# Antibody edits against a DUF433 domain-containing protein

The site on this target, a DUF433 domain-containing protein from the Terrabacteria group, posed a mixed chemical problem. Its largely helical surface set hydrophobic side chains, which favor burial, beside amides and glutamates, which need water or polar partners. An antibody Fv had to accommodate both. All structures and outcomes described here were computed, and none was tested experimentally.

Target sequence (possibly one domain of the protein): MTLTVVAETAPLRENDGVMLVGNTRVPLDTVITVFNQGMTAEEIVCRYPSLNLADVYGTISFYLNHQEEVEIYLEKRRRQSQEIRVMNQTRFDSKVLRDRLLARKTDY

Starting Fv: VH: QVQLQQSGPELVKPGASVKISCKASGYNFTGGNISWVKQRPGEGPEWIGRIIPQVGHTSSTGKFKDKATLTADKSSNTAYIHLSSLTSEDSAVYFCARHLIGKGMDYWGQGTTLTVSS VL: DIQMTQSPASLSASVGEAVTITCRLSENVYPFLAWYQQKQGKSPQLLVYRADNLGEGVPSRFSGSGSGTQFSLKINSLQPEDFGTYYCQHYKNNQWTFGGGTKLEIK

Modelled complex:
Amino acid sequence: MTLTVVAETAPLRENDGVMLVGNTRVPLDTVITVFNQGMTAEEIVCRYPSLNLADVYGTISFYLNHQEEVEIYLEKRRRQSQEIRVMNQTRFDSKVLRDRLLARKTDY
Amino acid sequence: QVQLQQSGPELVKPGASVKISCKASGYNFTGGNISWVKQRPGEGPEWIGRIIPQVGHTSSTGKFKDKATLTADKSSNTAYIHLSSLTSEDSAVYFCARHLIGKGMDYWGQGTTLTVSS
Amino acid sequence: DIQMTQSPASLSASVGEAVTITCRLSENVYPFLAWYQQKQGKSPQLLVYRADNLGEGVPSRFSGSGSGTQFSLKINSLQPEDFGTYYCQHYKNNQWTFGGGTKLEIK
């Protein structure tokens, strides 16, 4: 019996521009971040129990072979998160100003 | 302020091995990769491989997979290239460079001249 | 393997002139293209990464452009310190390959 070697696809799926690991809601971003902090695949599964170990190893393997492409994706994700945070702060600041103006009116 | 300081020149005989060091300072050593580049006299640079210091993972071209071994020591902020079974074709200047993913090799060591001579 | 052709192989120009160096590849590598300058006896220095982003501290007279299979480095208002050899480098598919180089001599 001879072992047949078949290339496997990375265990990643896209949902609305976000890459998720396996059939979970754990983003690629999360796994790569903790991996680069020195966590092993086993430790990652312990921390994110919905992940299975094979998918974590498959994700790490994809990352190690595609670091430049993954970094472009992660930069885009960080930029999108920063834009959302800025928009929310702008809406919050406008609400705070409006609330202060309304409070002054009440004092009359 | 980022500096990569390489070990001094090496003169070795064919068949020997050599280990060249690259000590990093002025940045978080595990925050970037270290690449190694070979340049023979009168030729352009040739990328050997890189190491991810935090996890020790390496990637190199097929030409260098049996020639060069890349390691890193996080406690001393030092990367190493070990070259084995040396021949005259290995005579070159060897550079290390900080390699920020997405931004290229932005800081380079001064180079280490390796001469393989009988 | 992705084939790279860098042109011209050598170039002479006067201080104050503009020069353009071209790198052609056998397949699309965008945006994974960088440019380096190397002076004789020195290590290479990063000029441009991701086709058109200037490296830190690189003078604004340098610019990169291009996409797909053709990329260019332009030097506006050439200065005496700009002589040396220029290399393009692609880094697609976790492989880093340098071009053959362009030797720039200042008249």

Residues were numbered sequentially along each chain, not by an antibody scheme, and those labelled heavy or light belong to the Fv. Each candidate was built from and compared with the reference, the best design up to that point, initially the starting Fv.

## Light Pro31Leu

Light Pro31, in CDR-L1, rested against target Ile72. With leucine there, predicted affinity fell sharply. The complex could not be modelled reliably, so no new contacts could be assigned. The loop may have depended on proline's compact, rigid ring.

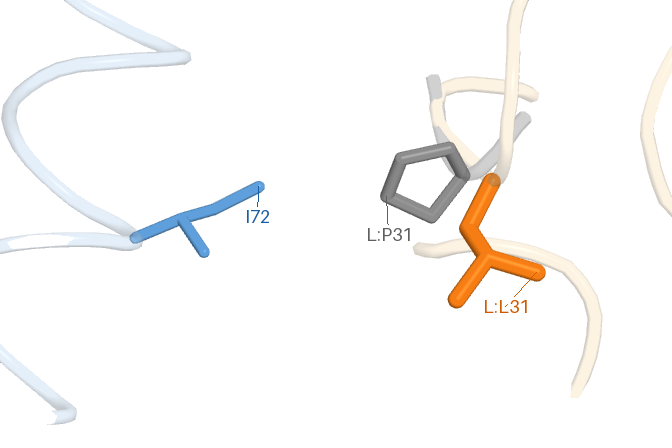
Light Pro31Leu near target Ile72, overlaid on the reference pose, with the old side chain gray, the new one orange and target residues blue. Each close-up shows one of several predicted models, with close polar atoms joined by dashes; only those that persist from model to model count as bonds in the text.

## Heavy Gly102Pro

Heavy Gly102, in CDR-H3, hydrogen-bonded to target Glu68 through its backbone. The edit to proline was predicted to be strongly deleterious. No dependable binding mode emerged. Proline lacks an amide hydrogen and restricts the backbone, either of which could have disrupted that bond.

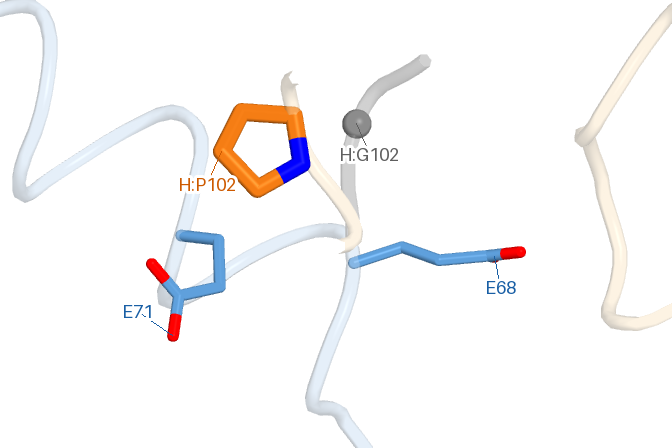
Heavy Gly102Pro with target Glu68 and Glu71.

## Light Tyr91Arg

Arginine replaced light Tyr91, a CDR-L3 residue that lay against target Glu68. The modelled interface deteriorated severely, leaving the placement of the Fv uncertain. A positive charge might seem suited to a glutamate, but it apparently could not substitute for the aromatic ring.

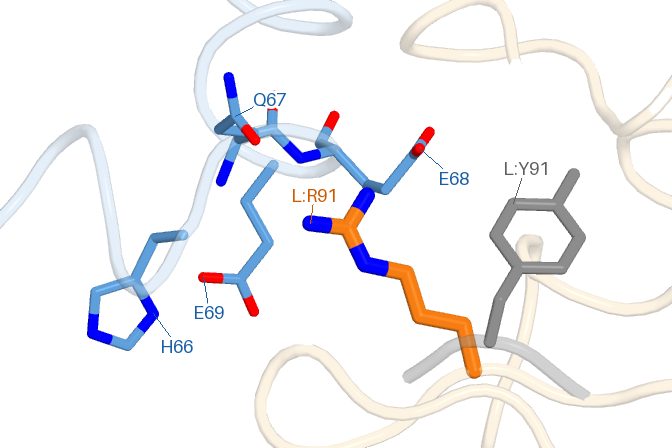
Light Tyr91Arg overlaid on the reference pose, with target residues His66 to Glu69.

## Light Pro31Phe

This candidate placed phenylalanine where light Pro31 met target Ile72. Predicted affinity decreased greatly, and again there was no trustworthy pose. As with leucine, extra hydrophobic surface did not seem to compensate for added bulk or lost rigidity.

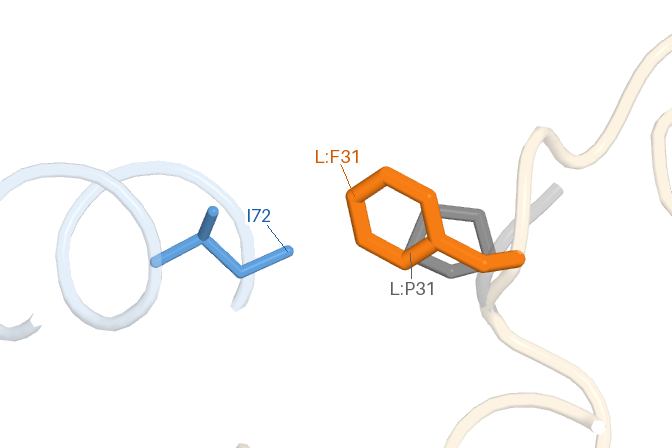
Light Pro31Phe overlaid on the reference pose, beside target Ile72.

## Light Asn94Ser

Light Asn94, in CDR-L3, only grazed target Asn65. Shortening it to serine was predicted to be neutral, and the reference was retained. Serine formed a hydrogen bond to the backbone of target Asn65, perhaps one that gained little over bonding to water.

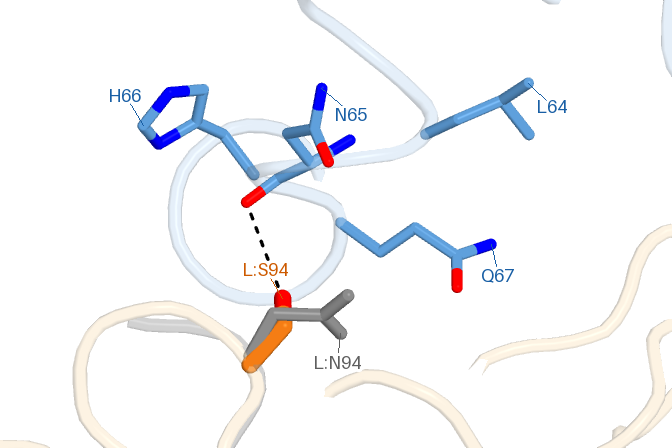
Light Asn94Ser with target residues Leu64 to Gln67.

## Light Arg50His

Light Arg50, in CDR-L2, contacted target Ile72 and formed a salt bridge with target Glu75. On substitution with histidine, predicted affinity fell. The Ile72 contact survived but the salt bridge did not, probably because histidine is shorter and mostly uncharged at neutral pH.

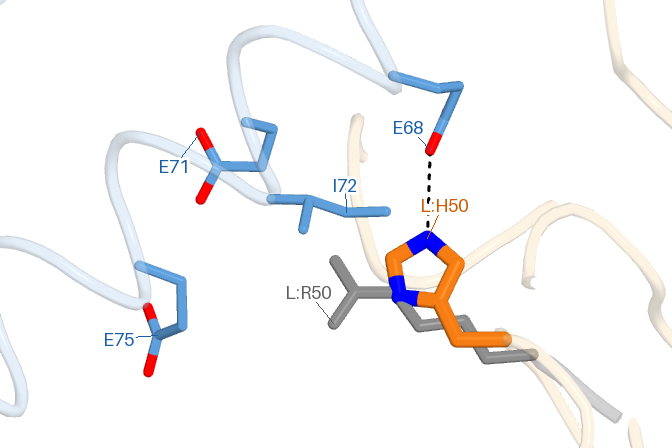
Light Arg50His with target Glu68, Glu71, Ile72 and Glu75.

## Heavy Ile52Val

Heavy Ile52, in CDR-H2, made only marginal contact with target Leu64 and Gln67. When it was trimmed to valine, the modelled interface improved, and the candidate became the reference. Heavy Val52 settled against target Leu64, and heavy Val55 gained a contact with the same residue. Removing one carbon may have let the loop fit more closely around the leucine.

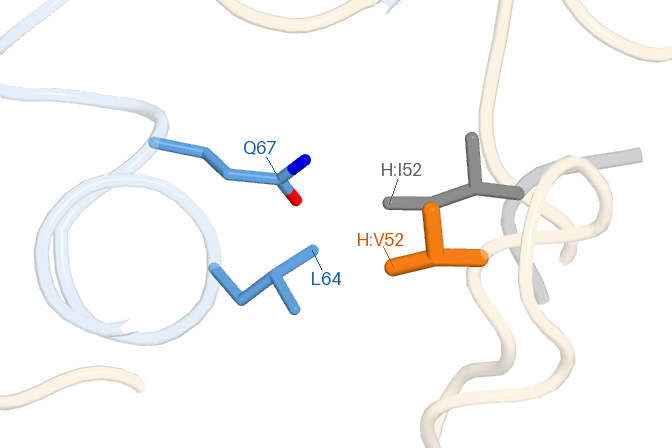
Heavy Ile52Val with target Leu64 and Gln67.

## Light Pro31Leu

Leucine was introduced again at light Pro31, which now only brushed target Ile72. The edit was predicted to be highly deleterious and yielded no reliable complex. Since the direct contact had been so faint, proline's value plausibly lay in its size or in shaping the loop.

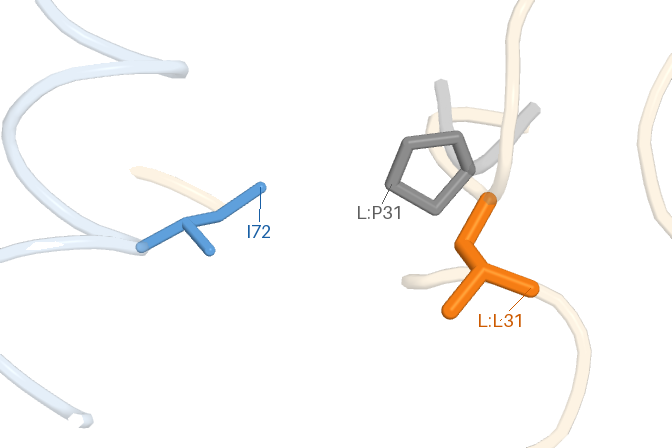
Light Pro31Leu overlaid on the reference pose, next to target Ile72.

## Light Tyr91Glu

Light Tyr91, still against target Glu68, was changed to glutamate. Predicted affinity dropped steeply. The new side chain scarcely reached Glu68, the pose shifted, and heavy Gly102 lost its backbone hydrogen bond to that residue. Charge repulsion may have contributed, but arginine had also fared badly, which pointed to loss of the ring as a shared cause.

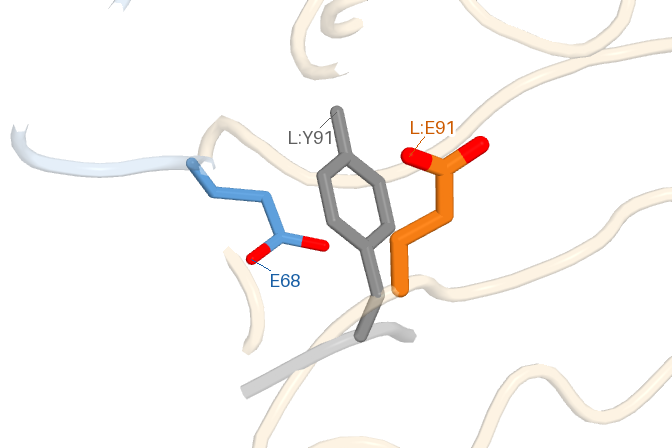
Light Tyr91Glu with target Glu68.

## Heavy His57Phe

Heavy His57, in CDR-H2, lay against target Leu64. With phenylalanine in its place, predicted affinity increased, and the edit was carried forward alongside heavy Val52. The new ring kept the Leu64 contact. Being nonpolar, it probably made a better partner for leucine than imidazole, whose nitrogens are costly to bury.

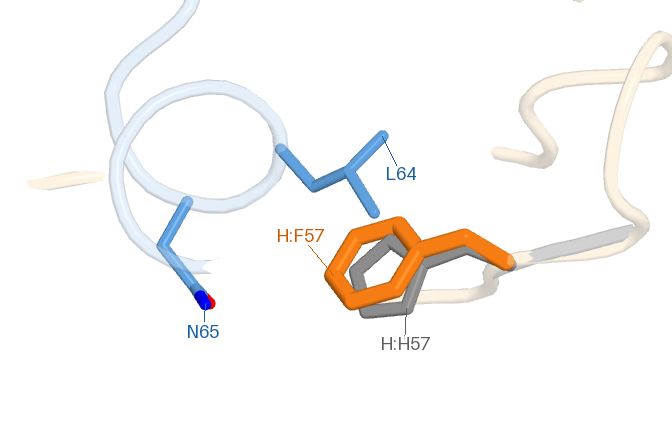
Heavy His57Phe with target Leu64 and Asn65.

## Heavy Gly102Pro

Proline was retested at heavy Gly102, whose backbone still bonded to target Glu68. The modelled interface deteriorated, though less drastically than before. Proline contacted target Glu71 and Ile72 instead, and heavy Asn28, Thr30 and Gly31 gained hydrogen bonds to the backbone of target Asn36.

These gains evidently did not offset the losses. Heavy position 102 and heavy His99 no longer bonded to target Glu68, light Pro31 left target Ile72, and light Phe32 left target Glu69.

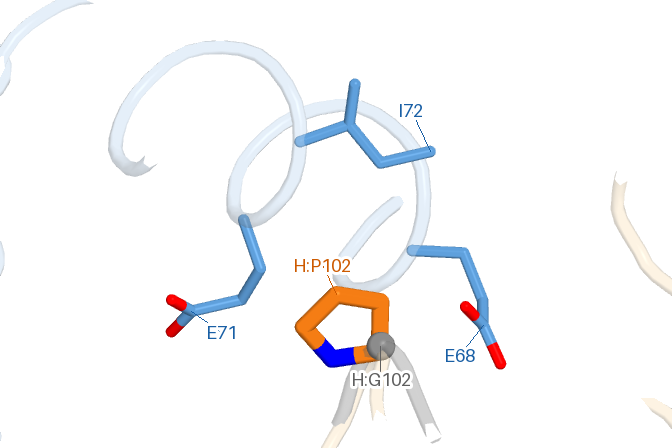
Heavy Gly102Pro with target Glu68, Glu71 and Ile72.

## Heavy Gly102Arg

The next candidate put arginine at heavy Gly102, the backbone partner of target Glu68. A large decrease in predicted affinity followed, with no credible pose. Arginine retains the amide hydrogen and complements the nearby glutamates in charge, so this position probably also required glycine's small size or backbone freedom.

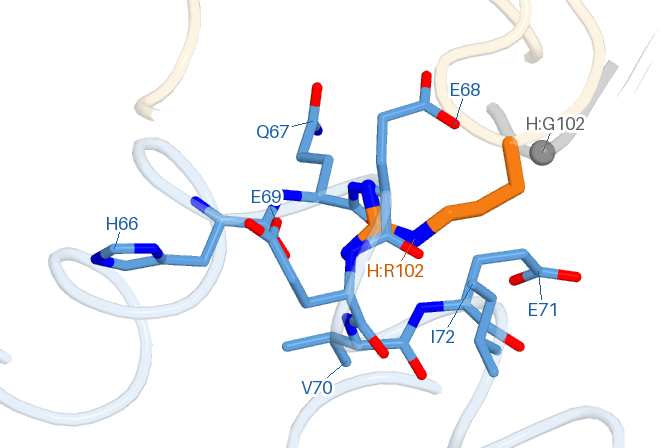
Heavy Gly102Arg overlaid on the reference pose, with target residues His66 to Ile72.

## Heavy Gly32Ala

Heavy Gly32, in CDR-H1, had no consistent contact with the target. Alanine was predicted to be beneficial, and this candidate became the reference. It made no steady contact either, while heavy His99 lost its hydrogen bond to target Glu68 and heavy Ile101 lost contact with the same residue. The contacts did not explain the gain, though the methyl group may have steadied the loop.

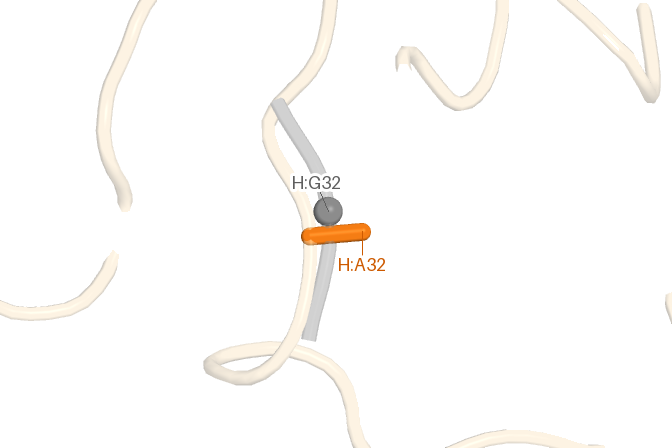
Heavy Gly32Ala, with no target residue near enough to be drawn.

## Heavy Val52Tyr

Tyrosine replaced heavy Val52, which sat against target Leu64. Predicted affinity fell substantially. Tyrosine kept that contact, reached target Phe35 and hydrogen-bonded to target Asn36, so the contacts alone did not account for the decline. Together with valine's advantage over isoleucine, the result suggested limited room at this position.

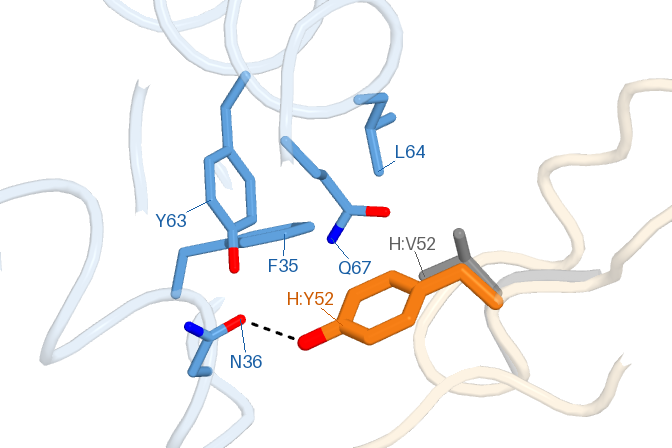
Heavy Val52Tyr with target Phe35, Asn36, Tyr63, Leu64 and Gln67.

## Light Phe32Leu

Light Phe32, in CDR-L1, spanned target Glu68, Glu69 and Ile72. The edit to leucine was predicted to be deleterious. Leucine no longer reached Glu69, and light Arg50 lost contact with target Ile72. Heavy Gln54 gained a contact with target Phe35 and a hydrogen bond to the backbone of target Gly38, and heavy Ile101 again met target Glu68. These additions apparently could not replace the broad aromatic face.

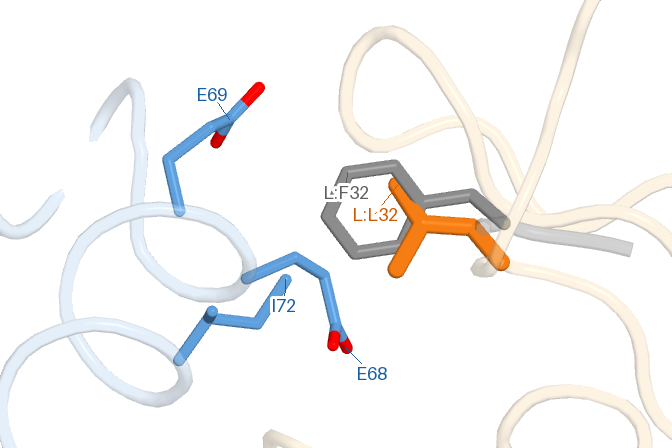
Light Phe32Leu with target Glu68, Glu69 and Ile72.

## Light Asn94Ser

Serine was revisited at light Asn94, which by now lay against target Asn65 and hydrogen-bonded to it. The modelled interface deteriorated markedly. Serine held no steady target contact, and the pose shifted. The earlier neutral edit had probably become costly because, after the heavy-chain edits, the asparagine had an interaction to lose.

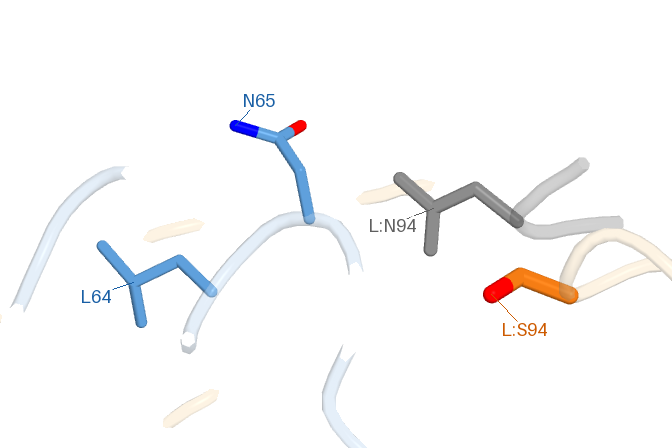
Light Asn94Ser with target Leu64 and Asn65.

## Final design

The best design carried heavy Ile52Val, His57Phe and Gly32Ala, with the light chain unchanged. Its predicted affinity was far higher than that of the starting Fv, and its interface was modelled with confidence.

Final Fv: VH: QVQLQQSGPELVKPGASVKISCKASGYNFTGANISWVKQRPGEGPEWIGRIVPQVGFTSSTGKFKDKATLTADKSSNTAYIHLSSLTSEDSAVYFCARHLIGKGMDYWGQGTTLTVSS VL: DIQMTQSPASLSASVGEAVTITCRLSENVYPFLAWYQQKQGKSPQLLVYRADNLGEGVPSRFSGSGSGTQFSLKINSLQPEDFGTYYCQHYKNNQWTFGGGTKLEIK

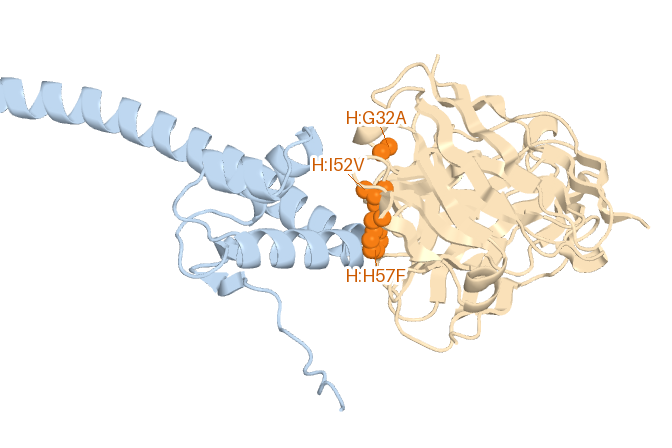
The final complex, with the target pale blue, the Fv pale orange and side chains that differ from the start as orange spheres.

## What the predictions favored at this site

Around target Leu64, the predictions favored closely fitting nonpolar side chains: a small valine at heavy 52 and phenylalanine at heavy 57, joined by heavy Val55, which also met target Phe35. Heavy Arg50 bonded to target Gln67 and the Leu64 backbone, heavy Asn33 bonded to Gln67, and heavy Ile101 contacted target Gln67 and Glu71. Those three and Val55 were never varied. Outside the contact surface, alanine was preferred to glycine at heavy 32.

Target Glu68 and Glu69 were best served by the backbone of heavy Gly102 and by aromatic rings: light Phe32, light Tyr91, which ultimately hydrogen-bonded to Glu69, and the unvaried light Trp96. The predictions also favored proline at light 31 beside target Ile72, arginine at light 50 for target Glu75, and asparagine at light 94 once it engaged target Asn65.

They disfavored bulk at light 31 and heavy 52, proline or arginine at heavy 102, a smaller nonaromatic residue at light 32, and either charge at light 91. Neither a complementary charge nor added contacts ensured a higher predicted affinity, and an edit tolerated in one background was not necessarily tolerated in another.